# A nanobody against an archaeal KH domain-containing protein

The surface that the nanobody covered on this archaeal KH domain-containing protein was a stretch of β-strands beside a helix, where aliphatic side chains mingled with polar and basic ones. All structures, and every gain, loss or lack of change in binding, came from computation rather than measurement.

Target sequence: MAFFKDKTGVSPINCIGVNGSIIFVVESGSAKKAVGQNGEKVKAISSALKKDIKIVERGKTMEDTIEKFIYPIPFNSSKVVKGTLAILLKNPEDRKKLNGNGRKTLRQLRELVKMYHQNVRSVQLL

Starting nanobody: QVQLQESGGGLVQAGGSLRLSCAASGSIGSDSKMGWYRQAPGKQREFVAISHEEIELYAGSVKGRFTISRDNAKNTVYLQMNSLEPEDTAVYYCNVVQNDKSYWGQGTQVTVSA

The two are predicted to dock like this:
């Protein structure tokens, strides 16, 4: 992903394509540099690639990554069971926020957590 | 409407065990979420464990020491607490979520002495 580094000064750990979006995974602490002031670096990449761009910092654990990705939505616990990522939300009302827009956020999260569990095929909110 | 009755709390020395029970009144579907939360003095109520269908989730601080189990025929959820530590001292609350409605018990005190 030399293009991303050239435009942002940050080397991505991973690049994940999900339905018209590209998620660039970066080391913790690098997201602000990658986004740029007022998001100008991300906007430039989005225009060049004709895709929605998200920058995500890699967490030390799956739960760290989930926490950062769905911020500010809190959750109590998560587990992968038979290919399903189960997430217990702290506030049940937040299901609407995560189920919105055709579950775009949850599909992105499903692909993102494959960094920790390759066989994840679905996400269930408890 | 669901009413919850916790029992099994008490005073125990560090390293000991307790088993909490929570009986629910009324009809509880097998797809309901039943679980445990706790609140120590001066702290926010925190998640401990939940059982929903075949899924059991635990807070990181209790994983490996606590086991949730459930008897749907008796509408009862249990929390087996082993290797108790003074930091486990709290009021333990039973929680049931059914049809997007949350029900809470009055709580049972667990005190773990050094």
């Amino acid at each position: 992903m030399a293009f991303f580094k050239d435009k942002t000064g940050v080397s991505p750990i991973n690049c994940i394509g999900v339905n018209g979006s590209i998620i660039f995974v970066v080391e913790s602490g690098s997201a602000k540099k990658a986004v740029g002031q007022n998001g100008e670096k991300v906007k430039a990449i989005s225009s060049a690639l004709k895709k929605d761009i998200k920058i995500v910092e890699r967490g030390k654990t799956m739960e760290d990554t989930i926490e950062k990705f769905i911020y500010p939505i809190p959750f109590n616990s998560s587990k992968v069971v038979k290919g399903t990522l189960a997430i217990l939300l702290k506030n049940p009302e937040d299901r609407k926020k995560l189920n919105g827009n055709g579950r775009k956020t949850l599909r992105q999260l499903r692909e993102l957590v494959k960094m920790y569990h390759q066989n994840v095929r679905s996400v269930q909110l408890l | 409407q669901v009413q919850l009755q916790e029992s099994g709390g008490g005073l125990v020395q560090a390293g000991g065990s307790l088993r909490l029970s929570c009986a629910a009144s009324g009809s509880i579907g097998s797809d309901s979420k039943m679980g445990w939360y706790r609140q120590a003095p001066g702290k926010q109520r925190e998640f401990v464990a939940i059982s929903h269908e075949e899924i059991e989730l635990y807070a990181g601080s209790v994983k490996g020491r606590f086991t949730i189990s459930r008897d749907n025929a008796k509408n009862t959820v249990y929390l087996q607490m082993n290797s108790l530590e003074p930091e486990d001292t709290a009021v333990y609350y039973c929680n049931v979520v059914q049809n997007d409605k949350s029900y809470w018990g009055q709580g049972t005190q667990v005190t773990v002495s050094a």

Residues are numbered sequentially along each chain, without an antibody numbering scheme. Every swap was made in the binder, and each variant was compared with the baseline, the best design up to that point.

## 1. I50Y, E56S and Y58V

Together, the CDR2 swaps I50Y, E56S and Y58V were predicted to diminish binding sharply. In the baseline, I50 rested on target L88, E56 grazed target K79, and the backbone of Y58 hydrogen-bonded to target S77. The variant had no reliable placement on the target, so its contacts could not explain the loss.

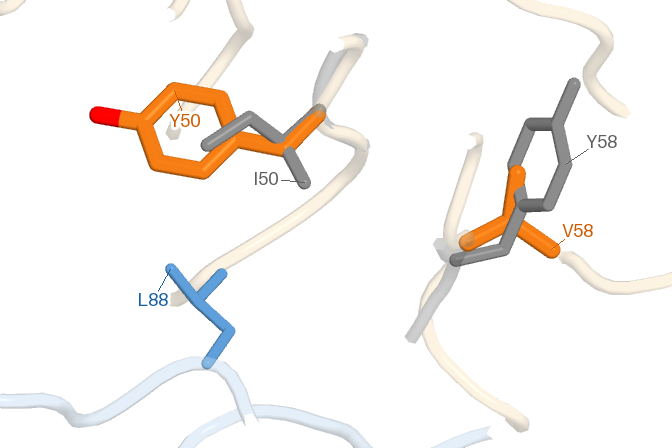
I50Y and Y58V laid onto the earlier pose near target L88, with old side chains gray, new ones orange and target residues blue. Dashes in these pictures mark polar contacts in a single prediction; the description keeps to bonds found in a majority of the models.

## 2. K33Q

K33Q, in CDR1, left predicted binding essentially unchanged. The lysine had sat close to the like-charged target R95, whereas the neutral glutamine lay against target L126. Any relief may have been offset in CDR2, which gained a backbone hydrogen bond to target K79 but lost the one to S77.

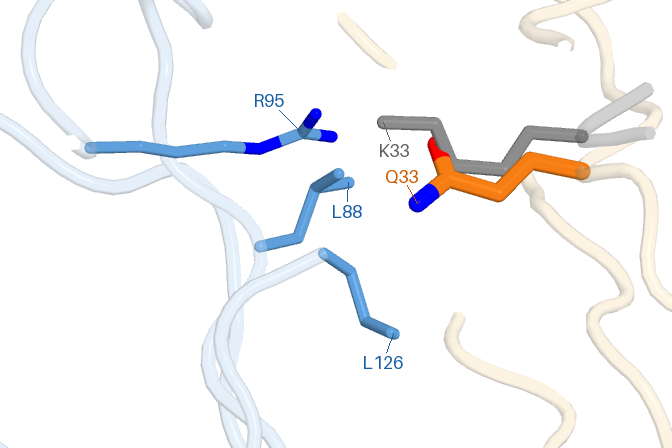
K33Q with target L88, R95 and L126.

## 3. E56D, L57M and Y58L

Combining E56D, L57M and Y58L was predicted to diminish binding. L57 had lain along target S77, S78 and K79, between the lightly engaged E56 and the backbone-bonded Y58. No dependable pose emerged, and no single swap could be blamed.

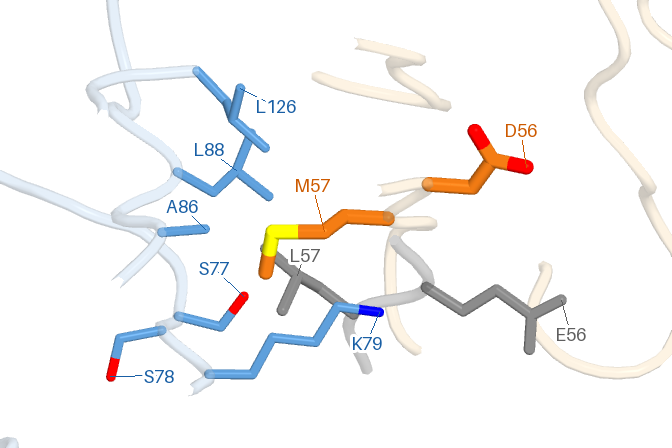
L57M and E56D with target S77, K79, A86 and L88.

## 4. E56P

A large drop in binding was predicted for E56P. The glutamate had only brushed target K79, yet the variant could not be placed with confidence. Proline restricts the backbone and removes its amide hydrogen, which may have suited this version of CDR2 poorly.

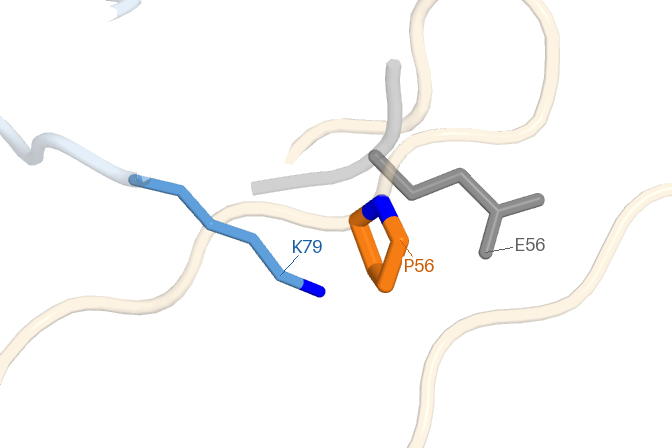
E56P beside target K79.

## 5. K33S, I55R and E56R

K33S, I55R and E56R were jointly predicted to diminish binding greatly. K33 had been near target R95, I55 on A86 and E56 at the edge of K79. Added positive charge near the target's lysines might have been unwelcome, but without a credible pose this remained conjecture.

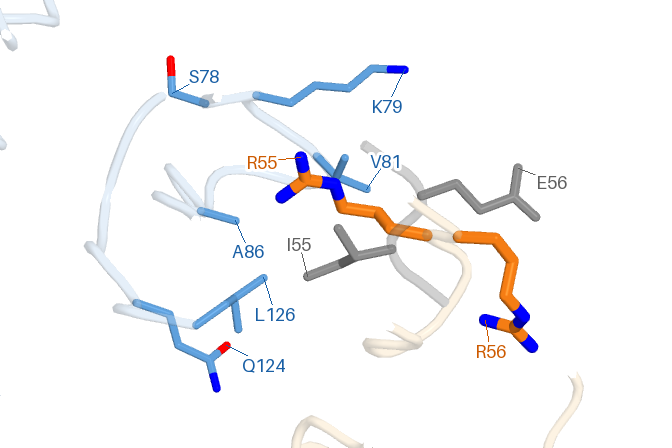
I55R and E56R with target K79, V81 and A86.

## 6. H52F, E53L and L57W

The CDR2 swaps H52F, E53L and L57W were predicted to boost binding, and the variant became the baseline. H52 had skimmed target Q124 and L126, while F52 packed against both and against T84 and A86. L53 found target V81, where the glutamate had made no lasting contact. W57 kept the leucine's contact with target K79 and extended over A86, L88 and L126.

The pose also shifted, bringing framework Y37 onto target P92 and CDR3 residue D100 into a salt bridge with target R103. Fuller burial of the strands' nonpolar face probably helped, though the credit belonged to the swaps as a group.

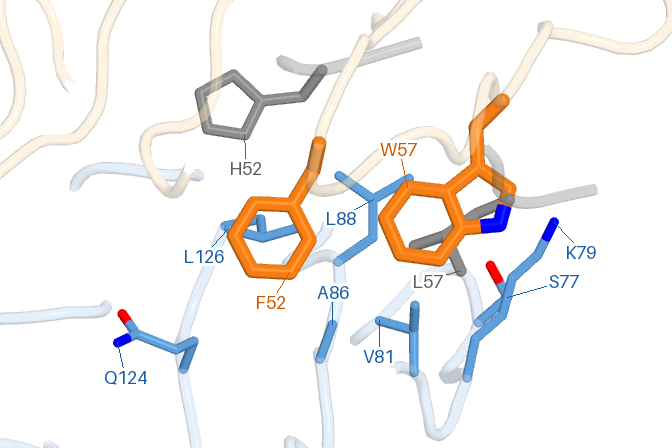
L57W and H52F with target K79, A86, L88, Q124 and L126.

## 7. I50H and E54T

Pairing I50H with E54T was predicted to diminish binding severely. These swaps removed an aliphatic contact with target L88 and a salt bridge to target K82. Either loss could have mattered, and the model offered no trustworthy pose to tell them apart.

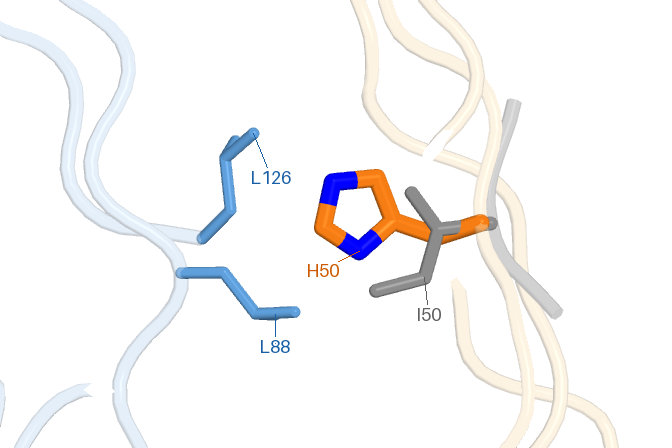
I50H with target L88 and L126.

## 8. F52Y, L53K and W57F

F52Y, L53K and W57F had little net effect on predicted binding. Y52 hydrogen-bonded to target Q124 but gave up T84 and A86, and K53 let go of target V81. F57 covered the same target residues as the tryptophan, plus S77 and S78. Keeping aromatic rings at 52 and 57 may have preserved the core, but the baseline stood.

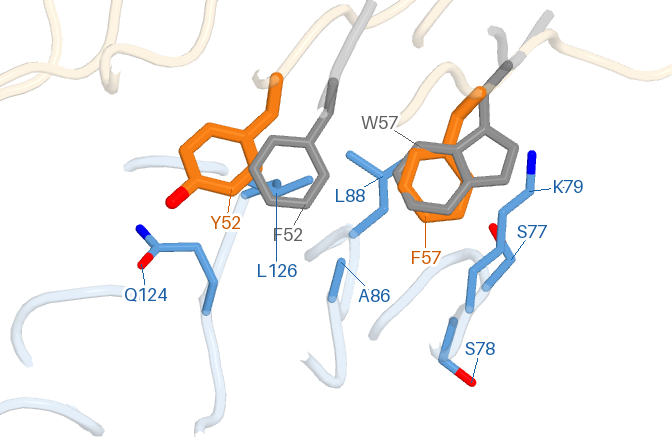
W57F and F52Y with target A86, L88, Q124 and L126.

## 9. W57E, D100Q and K101D

Predicted binding held roughly level with W57E, D100Q and K101D. E57 traded the tryptophan's broad packing for a hydrogen bond to target S77 and a salt bridge to K79. In CDR3, Q100 leaned on target R103 in place of salt bridges to R95 and R103, and D101 lost a faint contact with R95. The new polar pairing may have compensated for these losses.

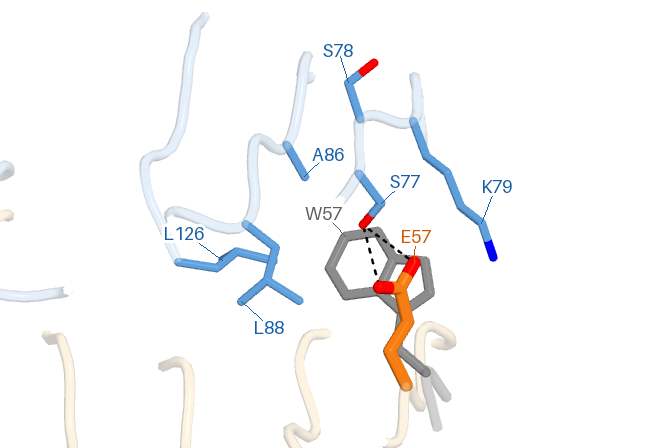
W57E with target S77, K79, A86 and L88.

## 10. D100W

D100W was predicted neither to boost nor to diminish binding appreciably. The tryptophan kept the backbone hydrogen bond to target R95 and replaced the aspartate's salt bridges with packing on target R103, L106 and Q124. Buried surface apparently made up for lost charge pairing.

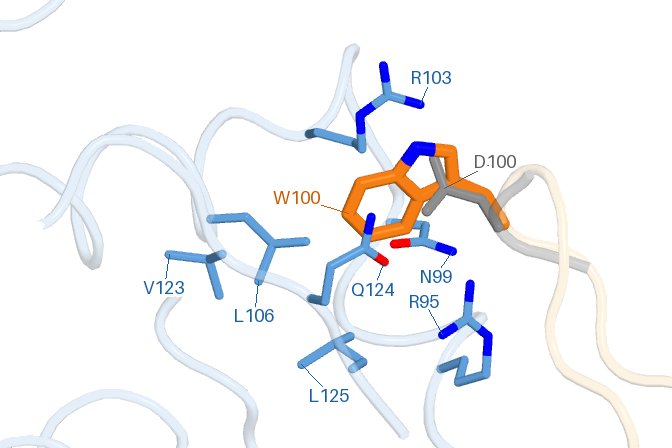
D100W with target R95, R103, L106 and Q124.

## 11. K33A and E56P

K33A together with E56P was predicted to boost binding, and both were carried forward. The lysine had pressed on target L126, which the alanine scarcely reached, and binder I50 moved from target L88 onto L126. P56 formed a backbone hydrogen bond to target K79, which the glutamate had only grazed. Binder S102 gained a hydrogen bond to target R95, while salt bridges to target K82 and R95 disappeared.

The same proline had fared badly in variant 4. Its effect seemed to depend on context, whether the remodelled CDR2, the shifted pose or the accompanying alanine.

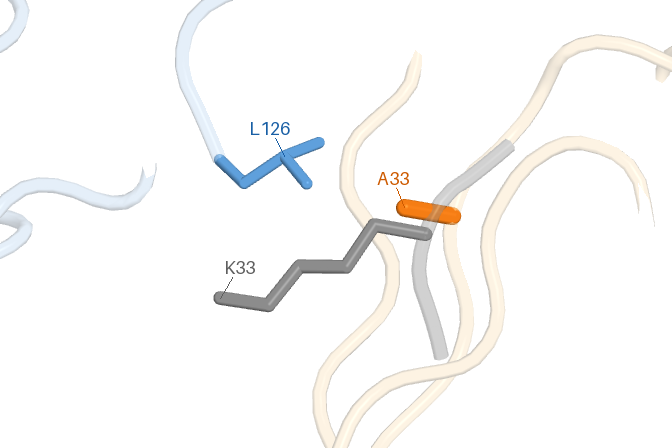
K33A beside target L126.

## 12. A33R, P56T and K101Q

A steep fall in binding was predicted for A33R, P56T and K101Q. R33 reached target L126 but put a positive charge near R95. T56 kept the backbone bond to target K79, and Q101 brushed target K96 instead of R95. Binder L53 left target V81, and S102 lost its bond to R95. Charge repulsion was a plausible contributor, though the arginine was not tested alone.

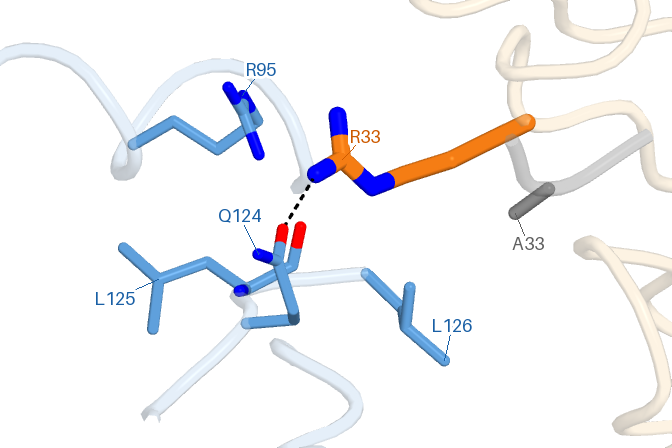
A33R with target R95 and L126.

## 13. N99G

The single CDR3 swap N99G was predicted to boost binding and set a new baseline. The asparagine had made no persistent contact, whereas the glycine's backbone hydrogen-bonded to target Q124. Binder Y37 and N95 gained hydrogen bonds to target R95, although D100 lost its salt bridge to R103. Replacing the asparagine apparently let the loop settle more favorably against the target.

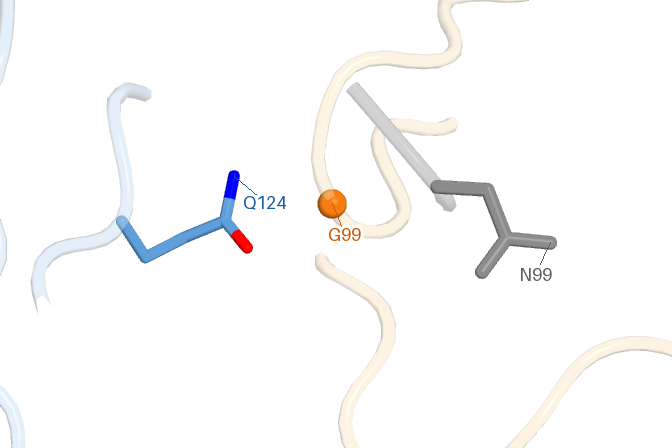
N99G beside target Q124.

## 14. I55V and S102G

I55V with S102G made no real difference to predicted binding, and neither was kept. Valine sat on target V81 as isoleucine had. G102 lost the serine's hydrogen bond to target R95, suggesting that this bond was dispensable.

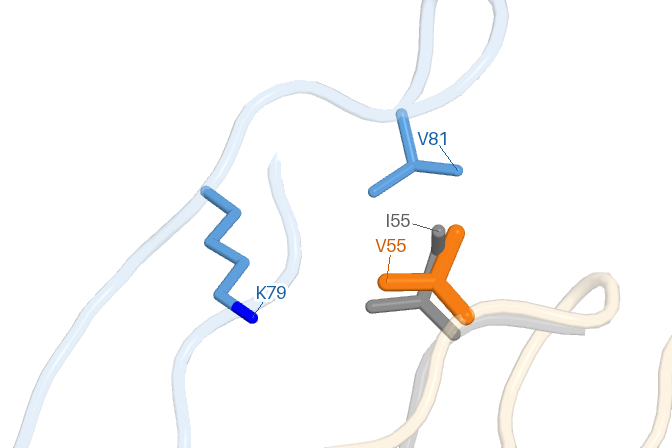
I55V with target K79 and V81.

## 15. G99H and S102W

G99H and S102W were together predicted to diminish binding. H99 retained the backbone bond to target Q124, while W102 exchanged the serine's hydrogen bond for packing on target R95, L125 and L126. Binder Y37 and N95 lost their bonds to R95, and D100 came away from target N99. The bulky indole may have disrupted the polar arrangement around the arginine.

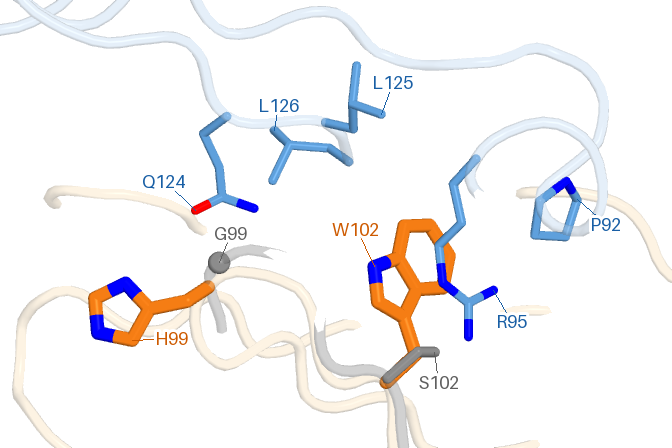
S102W and G99H with target R95, Q124, L125 and L126.

## 16. F52V

On its own, F52V was predicted to diminish binding. The phenylalanine had spanned target T84, A86, Q124 and L126, but valine reached only L126. The backbone bond from binder G99 to target Q124 also vanished. This isolated swap suggested that the site needed the reach of a large side chain.

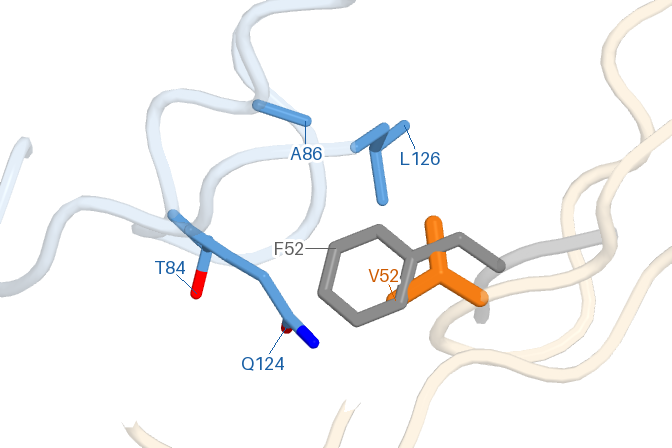
F52V with target T84, A86, Q124 and L126.

## 17. I55R

With I55R, predicted binding stayed about the same. Arginine lay on target V81 as isoleucine had, presumably through its aliphatic stem, and binder P56 recovered a backbone bond to target K79 that had lapsed in the baseline. At least in this setting, position 55 tolerated a positive charge.

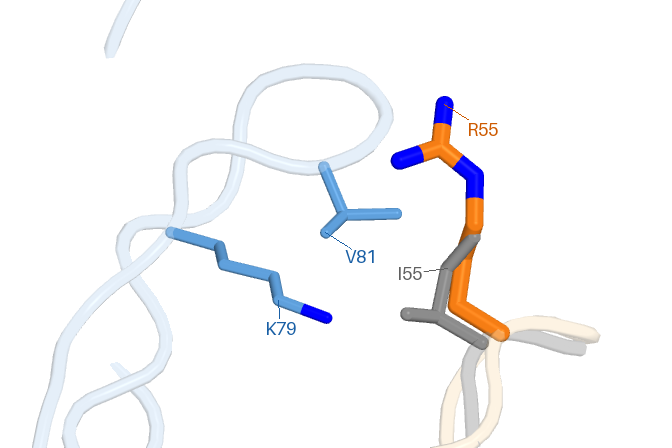
I55R with target K79 and V81.

## 18. G99K

G99K was predicted to leave binding much as it was. Lysine made the same backbone hydrogen bond to target Q124, so the gain in variant 13 probably did not require glycine's unusual flexibility.

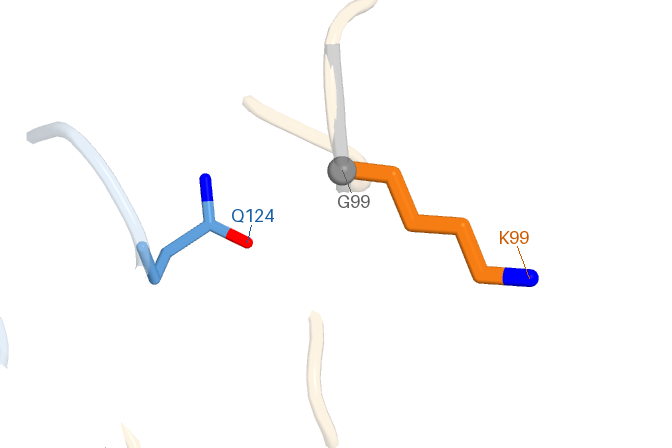
G99K beside target Q124.

## The final design and the target's preferences

Variant 13 was the best overall, carrying K33A, H52F, E53L, E56P, L57W and N99G. It was predicted to bind far better than the starting nanobody, with moderate confidence in the modelled interface.

Final nanobody: QVQLQESGGGLVQAGGSLRLSCAASGSIGSDSAMGWYRQAPGKQREFVAISFLEIPWYAGSVKGRFTISRDNAKNTVYLQMNSLEPEDTAVYYCNVVQGDKSYWGQGTQVTVSA

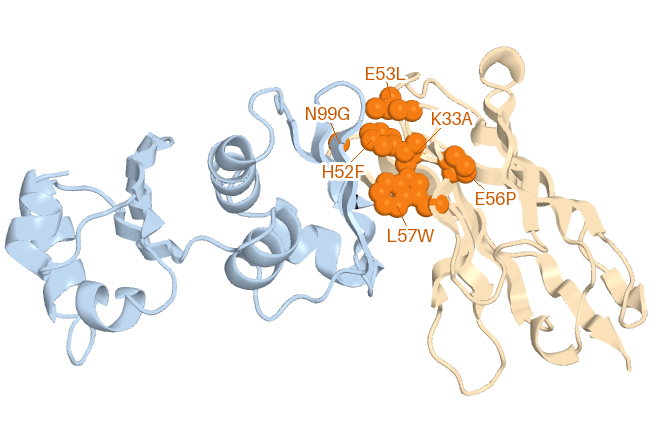
The final complex, with the target pale blue, the binder pale orange and side chains that differ from the start as orange spheres.

The predictions favored nonpolar cover for the target's strands. The clearest need was a large aromatic at binder position 52, over target T84, A86, Q124 and L126. Beside it, W57 spanned target S77 to K79, A86, L88 and L126, although phenylalanine and glutamate were tolerated there alongside other swaps. Binder F47 and I50 covered target L88 and L126, while L53 and the permissive position 55 met V81.

At the helix, binder Y37 and W104 rested on target P92, and the predictions favored neutral hydrogen-bonding partners for target R95, notably Y37 and N95. Position 99 bonded to target Q124 through its backbone, with either glycine or lysine, and no salt bridge was needed at 100.

Small, uncharged alanine at 33 and proline at 56 were favored as a pair, once CDR2 had been remodelled. The predictions argued against shrinking F52 and, less firmly because those swaps came in groups, against arginine at 33, tyrosine or histidine at 50, and a bulky residue at 102.